The binder covers an exposed β-strand of a bacterial acylphosphatase, together with the loop that follows it and a pair of histidines on a neighbouring helix.

Target sequence: MTFLTRHLSIHGRVQGVGFRWALSAEAKALGLRGWVRNRNDGSVEALVLGPPEAVEALTAWAHHGPSTAIVARVVSRDEPTSEDHESLTGFRQVPTF

Starting minibinder, 83 residues: QSVEKEIREFLAKYGITPEIKESKKGKILSLTIKFFNKKKGRWFTINFPKESGRPVSKKEKDEWIEEKQKRALELIKKIMEEN

The two are predicted to dock like this:
Amino acid sequence: MTFLTRHLSIHGRVQGVGFRWALSAEAKALGLRGWVRNRNDGSVEALVLGPPEAVEALTAWAHHGPSTAIVARVVSRDEPTSEDHESLTGFRQVPTF
Amino acid sequence: QSVEKEIREFLAKYGITPEIKESKKGKILSLTIKFFNKKKGRWFTINFPKESGRPVSKKEKDEWIEEKQKRALELIKKIMEEN
Repeated sequence: MTFLTRHLSIHGRVQGVGFRWALSAEAKALGLRGWVRNRNDGSVEALVLGPPEAVEALTAWAHHGPSTAIVARVVSRDEPTSEDHESLTGFRQVPTF
Repeated sequence: QSVEKEIREFLAKYGITPEIKESKKGKILSLTIKFFNKKKGRWFTINFPKESGRPVSKKEKDEWIEEKQKRALELIKKIMEEN
């Protein structure tokens, strides 16, 4: 099974609107590992790891987010899967950075 | 010259040819720029979604696309400068 690791930077009206909670729920429903957090620049950042089709589904969801959000842009990059990434279990919200 | 051409010329300095796509599906408009950042060894994708509850005029579409291309150029310059 080939896994894809993707970093997402989500910009717009995305903090204070339930984005992290909704993204975490979507990721869990898709069986993805990783994390999501707020950034001090007002963006939401996520690292997602799993089957490529699940990563693409979450990415597509992030273009819209929850109905309370307004997503202005999504910047993503695909990452080499590392030993640290493979040790991730579940999907969790982590502290603001 | 167009802002798309500016994006291509800037990335060409690094030997990079981006994929730049405009997409319109019903009321949903988006602009996507995808490229391989040779300095970092990673694919980057910048997506600007736009959702409208009404049809978008040609003028509105053209203005939106140009605005987002300018924003993309700024982001691409930052990405390439970060090393």

The binder's third strand pairs with the target strand: binder Trp43, Thr45 and Asn47 form backbone hydrogen bonds with target Asp78, Ser76 and Val74, respectively. Its second helix lies beside target Arg73. All structures and changes in binding described here are predictions rather than measurements. Each round mutates the binder that is the running best at that point and is compared with it.

## Round 1: Glu51→Arg

Binder Glu51, on the third strand, has no stable contact with the target. Arginine is predicted to be beneficial and is carried forward. It lies against target His64, suggesting that the longer side chain extends the interface along the target helix.

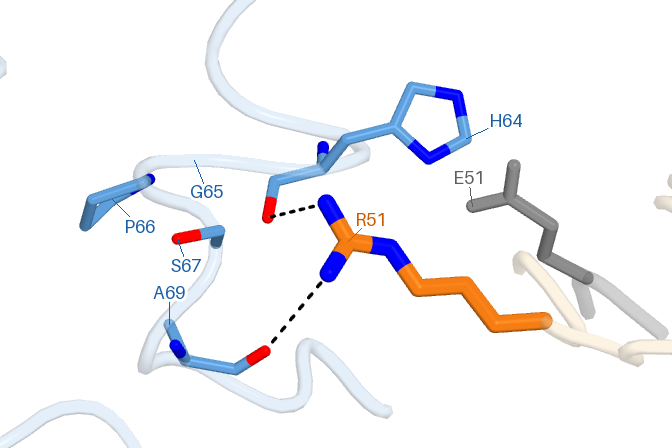
Glu51→Arg near target His64, Pro66 and Ser67, with the old side chain gray, the new one orange and target residues blue. Here and below, any dashes link polar atoms that lie close in one sampled model; a bond that most other predictions lack is treated as absent in the text.

## Round 2: Asn47→Tyr

Binder Asn47 touches target His63 in addition to its backbone bond. Tyrosine gives a large predicted gain and joins the running best. It keeps both interactions and also packs against target Val74, probably because a broad ring covers this junction of helix and strand better than a small amide.

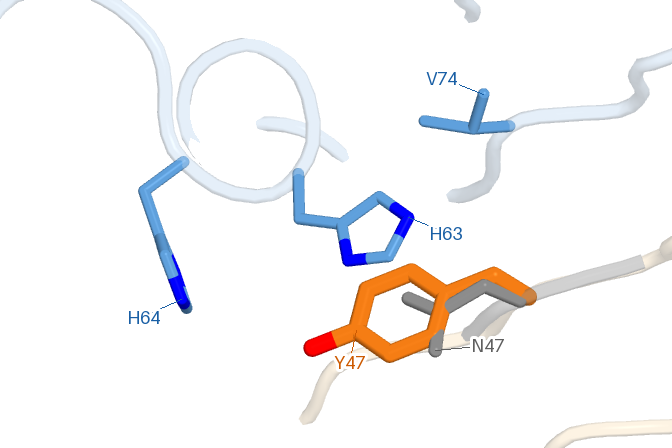
Asn47→Tyr with target His63, His64 and Val74.

## Round 3: Lys78→Glu

Lys78, on the binder's second helix, makes no lasting target contact. Reversing its charge is predicted to be neutral, and lysine stays. Glutamate is also out of contact, which likely explains the indifference.

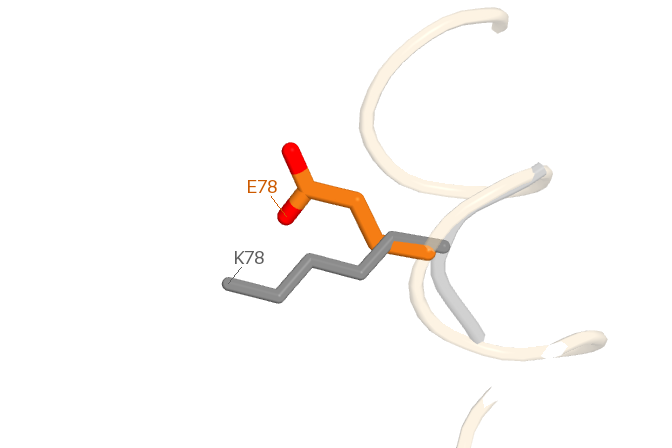
Lys78→Glu, with no target residue near enough to draw.

## Round 4: Phe44→Glu and Tyr47→Thr

On the pairing strand, binder Phe44 rests against target Arg77, and binder Tyr47 against target His63 and Val74. The double mutant scores far below the running best and is dropped. Glu44 meets target Val75 instead, Thr47 no longer packs against target Val74, and binder Trp43 loses its backbone bond to target Asp78. Removing either ring could be responsible.

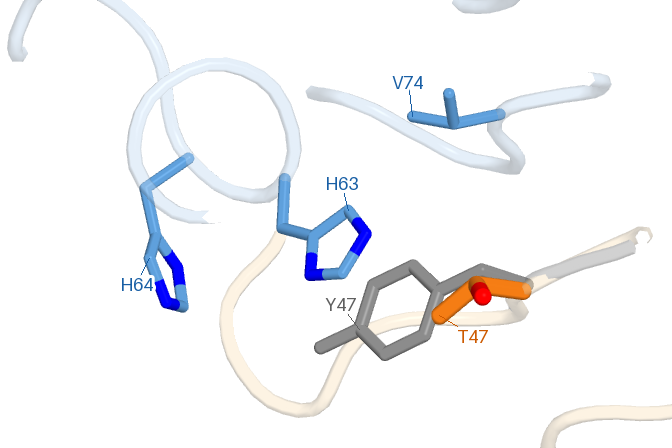
Tyr47→Thr with target His63, His64 and Val74.

## Round 5: Tyr47→Met

Methionine replaces the binder ring that covers target His63 and Val74. Predicted affinity is lower, so tyrosine remains. Met47 retains the histidine contact and the backbone bond, but a flexible chain may fit this surface less well than a flat ring.

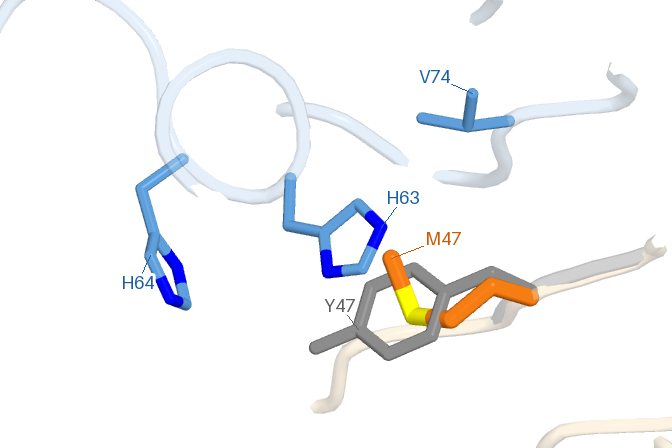
Tyr47→Met beside target His63, His64 and Val74.

## Round 6: Phe44→Glu

Binder Phe44, which lies on target Arg77, is now mutated alone. The result is a large predicted loss, and phenylalanine stays. Glu44 shifts to target Val75, while binder Arg42 loses its salt bridge to target Glu79 and its contact with target Pro80. An acid might seem a natural partner for arginine, but the ring's packing appears more valuable and may position the adjoining strand.

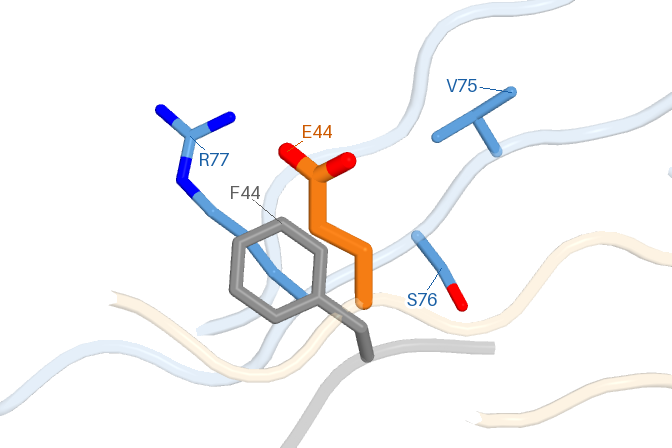
Phe44→Glu with target Val75, Ser76 and Arg77.

## Round 7: Thr45→Ser and Arg71→Asp

Binder Thr45 pairs with target Ser76, while binder Arg71, on the second helix, puts a positive charge near target Arg73. The variant scores about level with the running best and is not kept. Serine preserves the backbone bond, and aspartate removes the like-charge pairing without forming a stable contact. The effects may be small or may cancel.

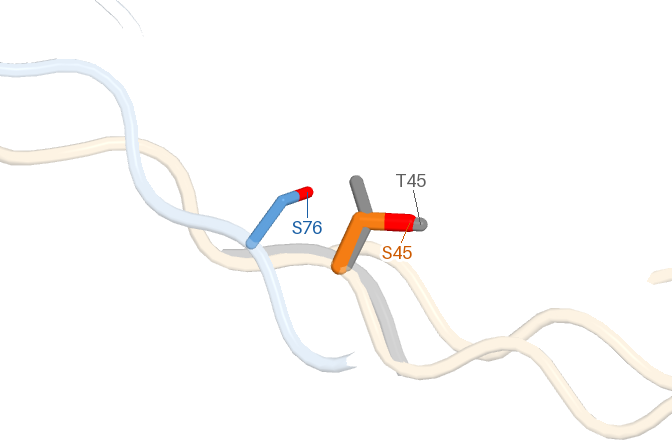
Thr45→Ser opposite target Ser76.

## Round 8: Phe48→Leu

Phe48, on the binder's pairing strand, leans against target Arg73. Leucine underperforms in silico and is set aside. It still reaches that arginine, but binder Pro49 loses target Val71 and binder Ile28 loses target His64. An aromatic face plausibly suits arginine's flat, charged group better than a branched aliphatic chain does.

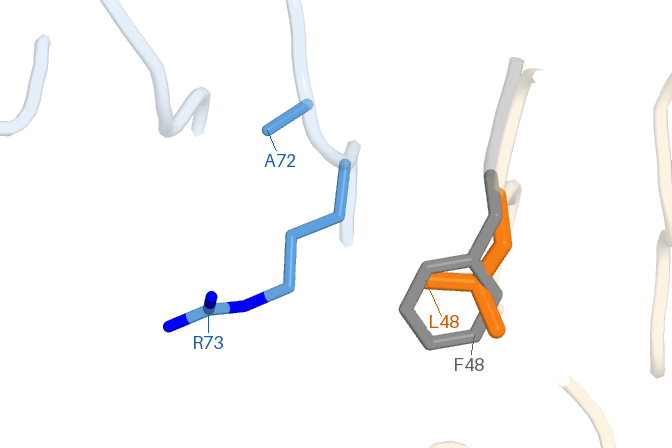
Phe48→Leu with target Ala72 and Arg73.

## Round 9: Tyr47→Phe

This mutation removes the hydroxyl from the binder ring lying on target His63 and Val74. Predicted affinity is essentially unchanged, and tyrosine is retained. Phe47 keeps the histidine contact and backbone bond, though not the valine packing, so the ring itself seems to matter most.

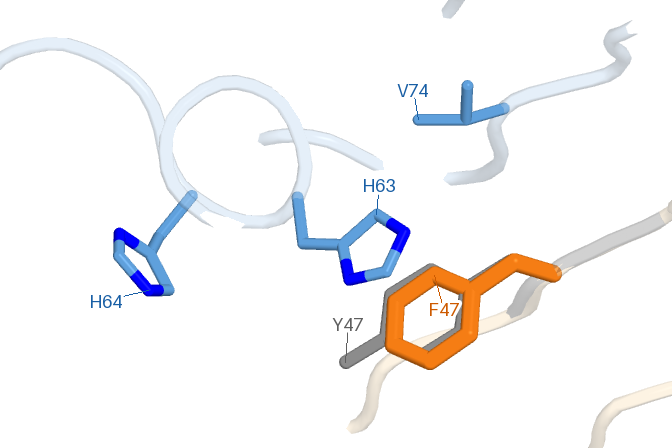
Tyr47→Phe near target His63, His64 and Val74.

## Round 10: Leu75→Phe

From the second helix, binder Leu75 only grazes target Arg73 and Val75. Phenylalanine is predicted to be strongly deleterious and is discarded. It packs more fully against target Arg73, so the contacts do not explain the loss. One possibility is that its bulk disturbs the seating of the binder's helix.

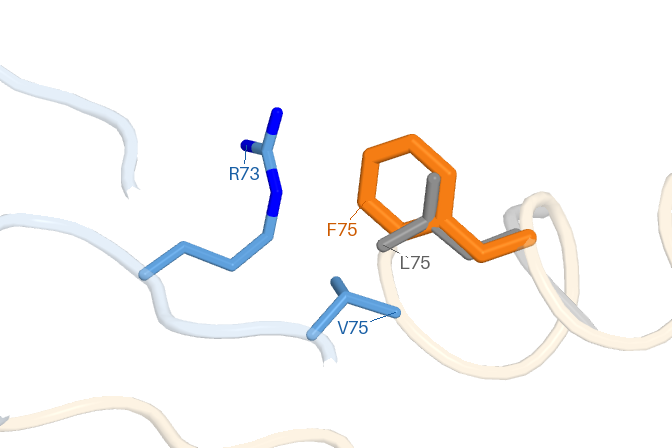
Leu75→Phe with target Arg73 and Val75.

## Round 11: Ile28→Leu and Phe48→Tyr

Binder Ile28, on the second strand, touches target His64, and binder Phe48 touches target Arg73. The double mutant outperforms the running best in silico and replaces it. Leu28 has no persistent target contact, Tyr48 stays on the arginine, and binder Ile46 now reaches that arginine too. Tyrosine's electron-rich ring may favor the cation, but either mutation could supply the gain.

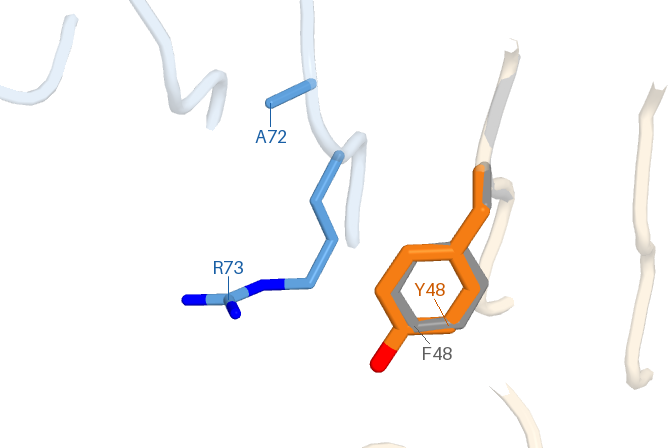
Phe48→Tyr beside target Ala72 and Arg73.

## Round 12: Tyr48→Trp and Leu75→Trp

Binder Tyr48 sits on target Arg73, while binder Leu75 brushes target Arg73 and Val75. With tryptophan at both, predicted affinity is far lower, and neither is kept. Trp48 contacts the arginine and Trp75 the valine. Crowding at binder position 75 would agree with round 10, although the two effects cannot be separated.

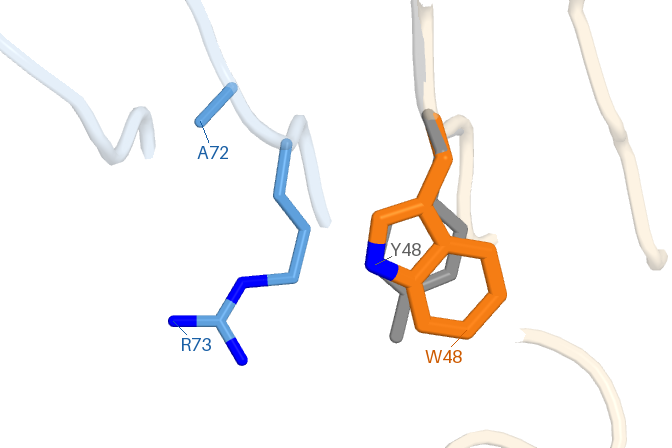
Tyr48→Trp with target Ala72 and Arg73.

## Round 13: Tyr48→Lys

Lysine replaces the binder ring resting on target Arg73. The variant scores far below the running best, which stands. Its placement is too uncertain for contacts to be assigned. Exchanging an aromatic face for a positive charge beside arginine is a plausible cause.

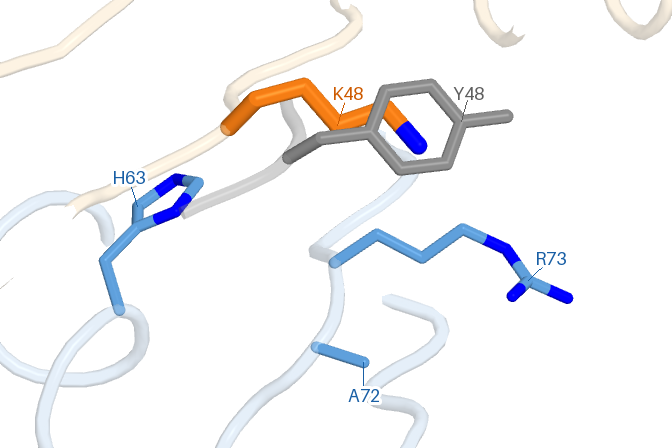
Tyr48→Lys with target His63, Ala72 and Arg73.

## Round 14: Lys5→Glu and Arg71→Glu

Binder Lys5, on the first helix, has no regular target partner, and binder Arg71 lies near target Arg73. Together the mutations give a predicted gain and are carried forward. Glu5 remains out of contact, while Glu71 lightly touches the target arginine. Relief of charge repulsion may contribute, but neither mutation is tested alone, and the Asp71 variant of round 7 suggests that removing the positive charge does not guarantee a gain.

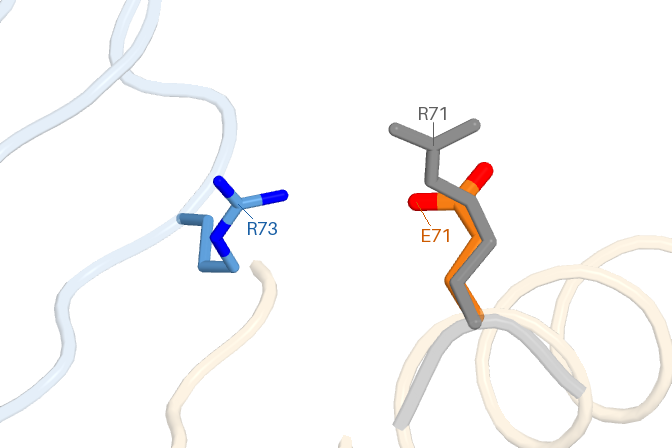
Arg71→Glu near target Arg73.

## Round 15: Ile46→Tyr and Leu75→Thr

Ile46, on the binder's pairing strand, spans target Arg73 and Val75, both of which binder Leu75 skims. The pair brings a large predicted loss and is dropped. Tyr46 keeps only the valine contact, and Thr75 has no stable one. Either change might disrupt a closely fitted aliphatic patch.

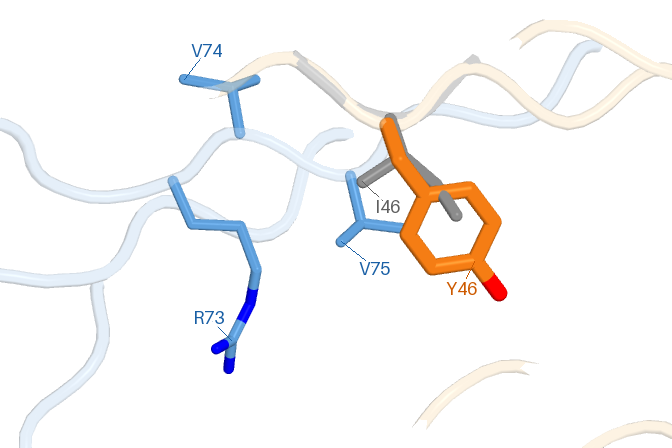
Ile46→Tyr with target Arg73, Val74 and Val75.

## Round 16: Thr45→Leu and Tyr47→Asn

Binder Thr45 and Tyr47 make backbone bonds to target Ser76 and Val74, and the tyrosine also covers target His63. The variant greatly underperforms in silico and is not kept. Those interactions persist, but binder Arg42 loses target Pro80 and binder Pro49 loses target Ala72. Round 2 points to the missing ring as a likely cause, leaving leucine's effect unknown.

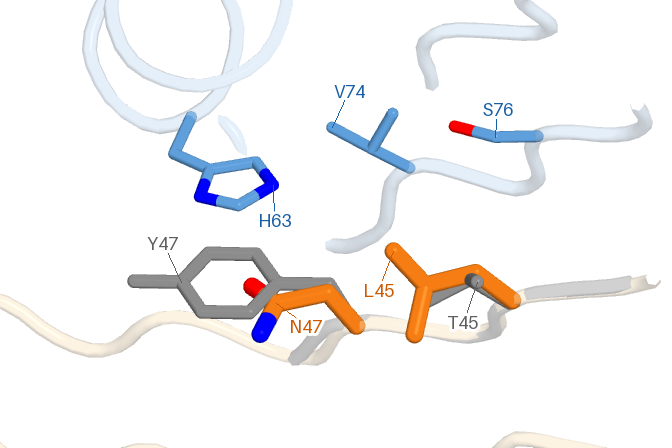
Tyr47→Asn and Thr45→Leu with target His63, Val74 and Ser76.

## The overall best design

The best design comes from round 14 and carries Lys5→Glu, Ile28→Leu, Asn47→Tyr, Phe48→Tyr, Glu51→Arg and Arg71→Glu. Its predicted affinity is far higher than that of the start, and its interface is modelled with confidence.

Final sequence: QSVEEEIREFLAKYGITPEIKESKKGKLLSLTIKFFNKKKGRWFTIYYPKRSGRPVSKKEKDEWIEEKQKEALELIKKIMEEN

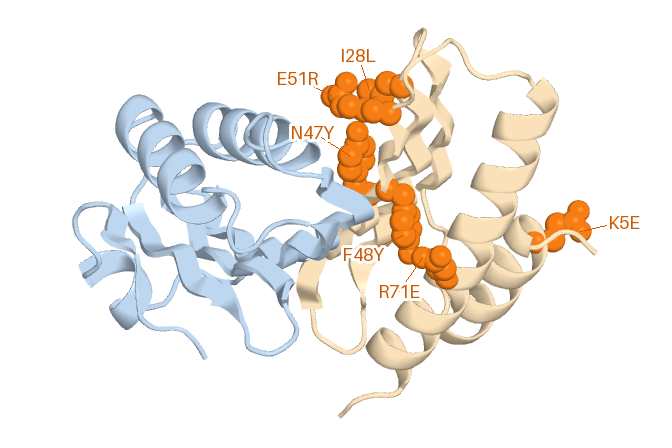
The final complex, with the target pale blue, the binder pale orange and side chains that differ from the start as orange spheres.

## What the target wants from a binder

The predictions favor a binder strand whose positions 43, 45 and 47 pair with the backbone of target Asp78, Ser76 and Val74. Along it they favor phenylalanine at 44 against target Arg77, tyrosine or phenylalanine at 47 against target His63, and a similar ring at 48 against target Arg73. Binder Ile46 and Pro49 supply compact packing, binder Arg42 bridges to target Glu79, and arginine is preferred to glutamate at binder position 51. On the binder's second helix, the best design has leucine at 75 and glutamate at 71, though the latter's separate contribution is unresolved.

The predictions disfavor an acid at binder position 44, nonaromatic residues at 47 or 48, especially lysine beside target Arg73, and a bulky ring at binder position 75, even when it makes more contact with the target.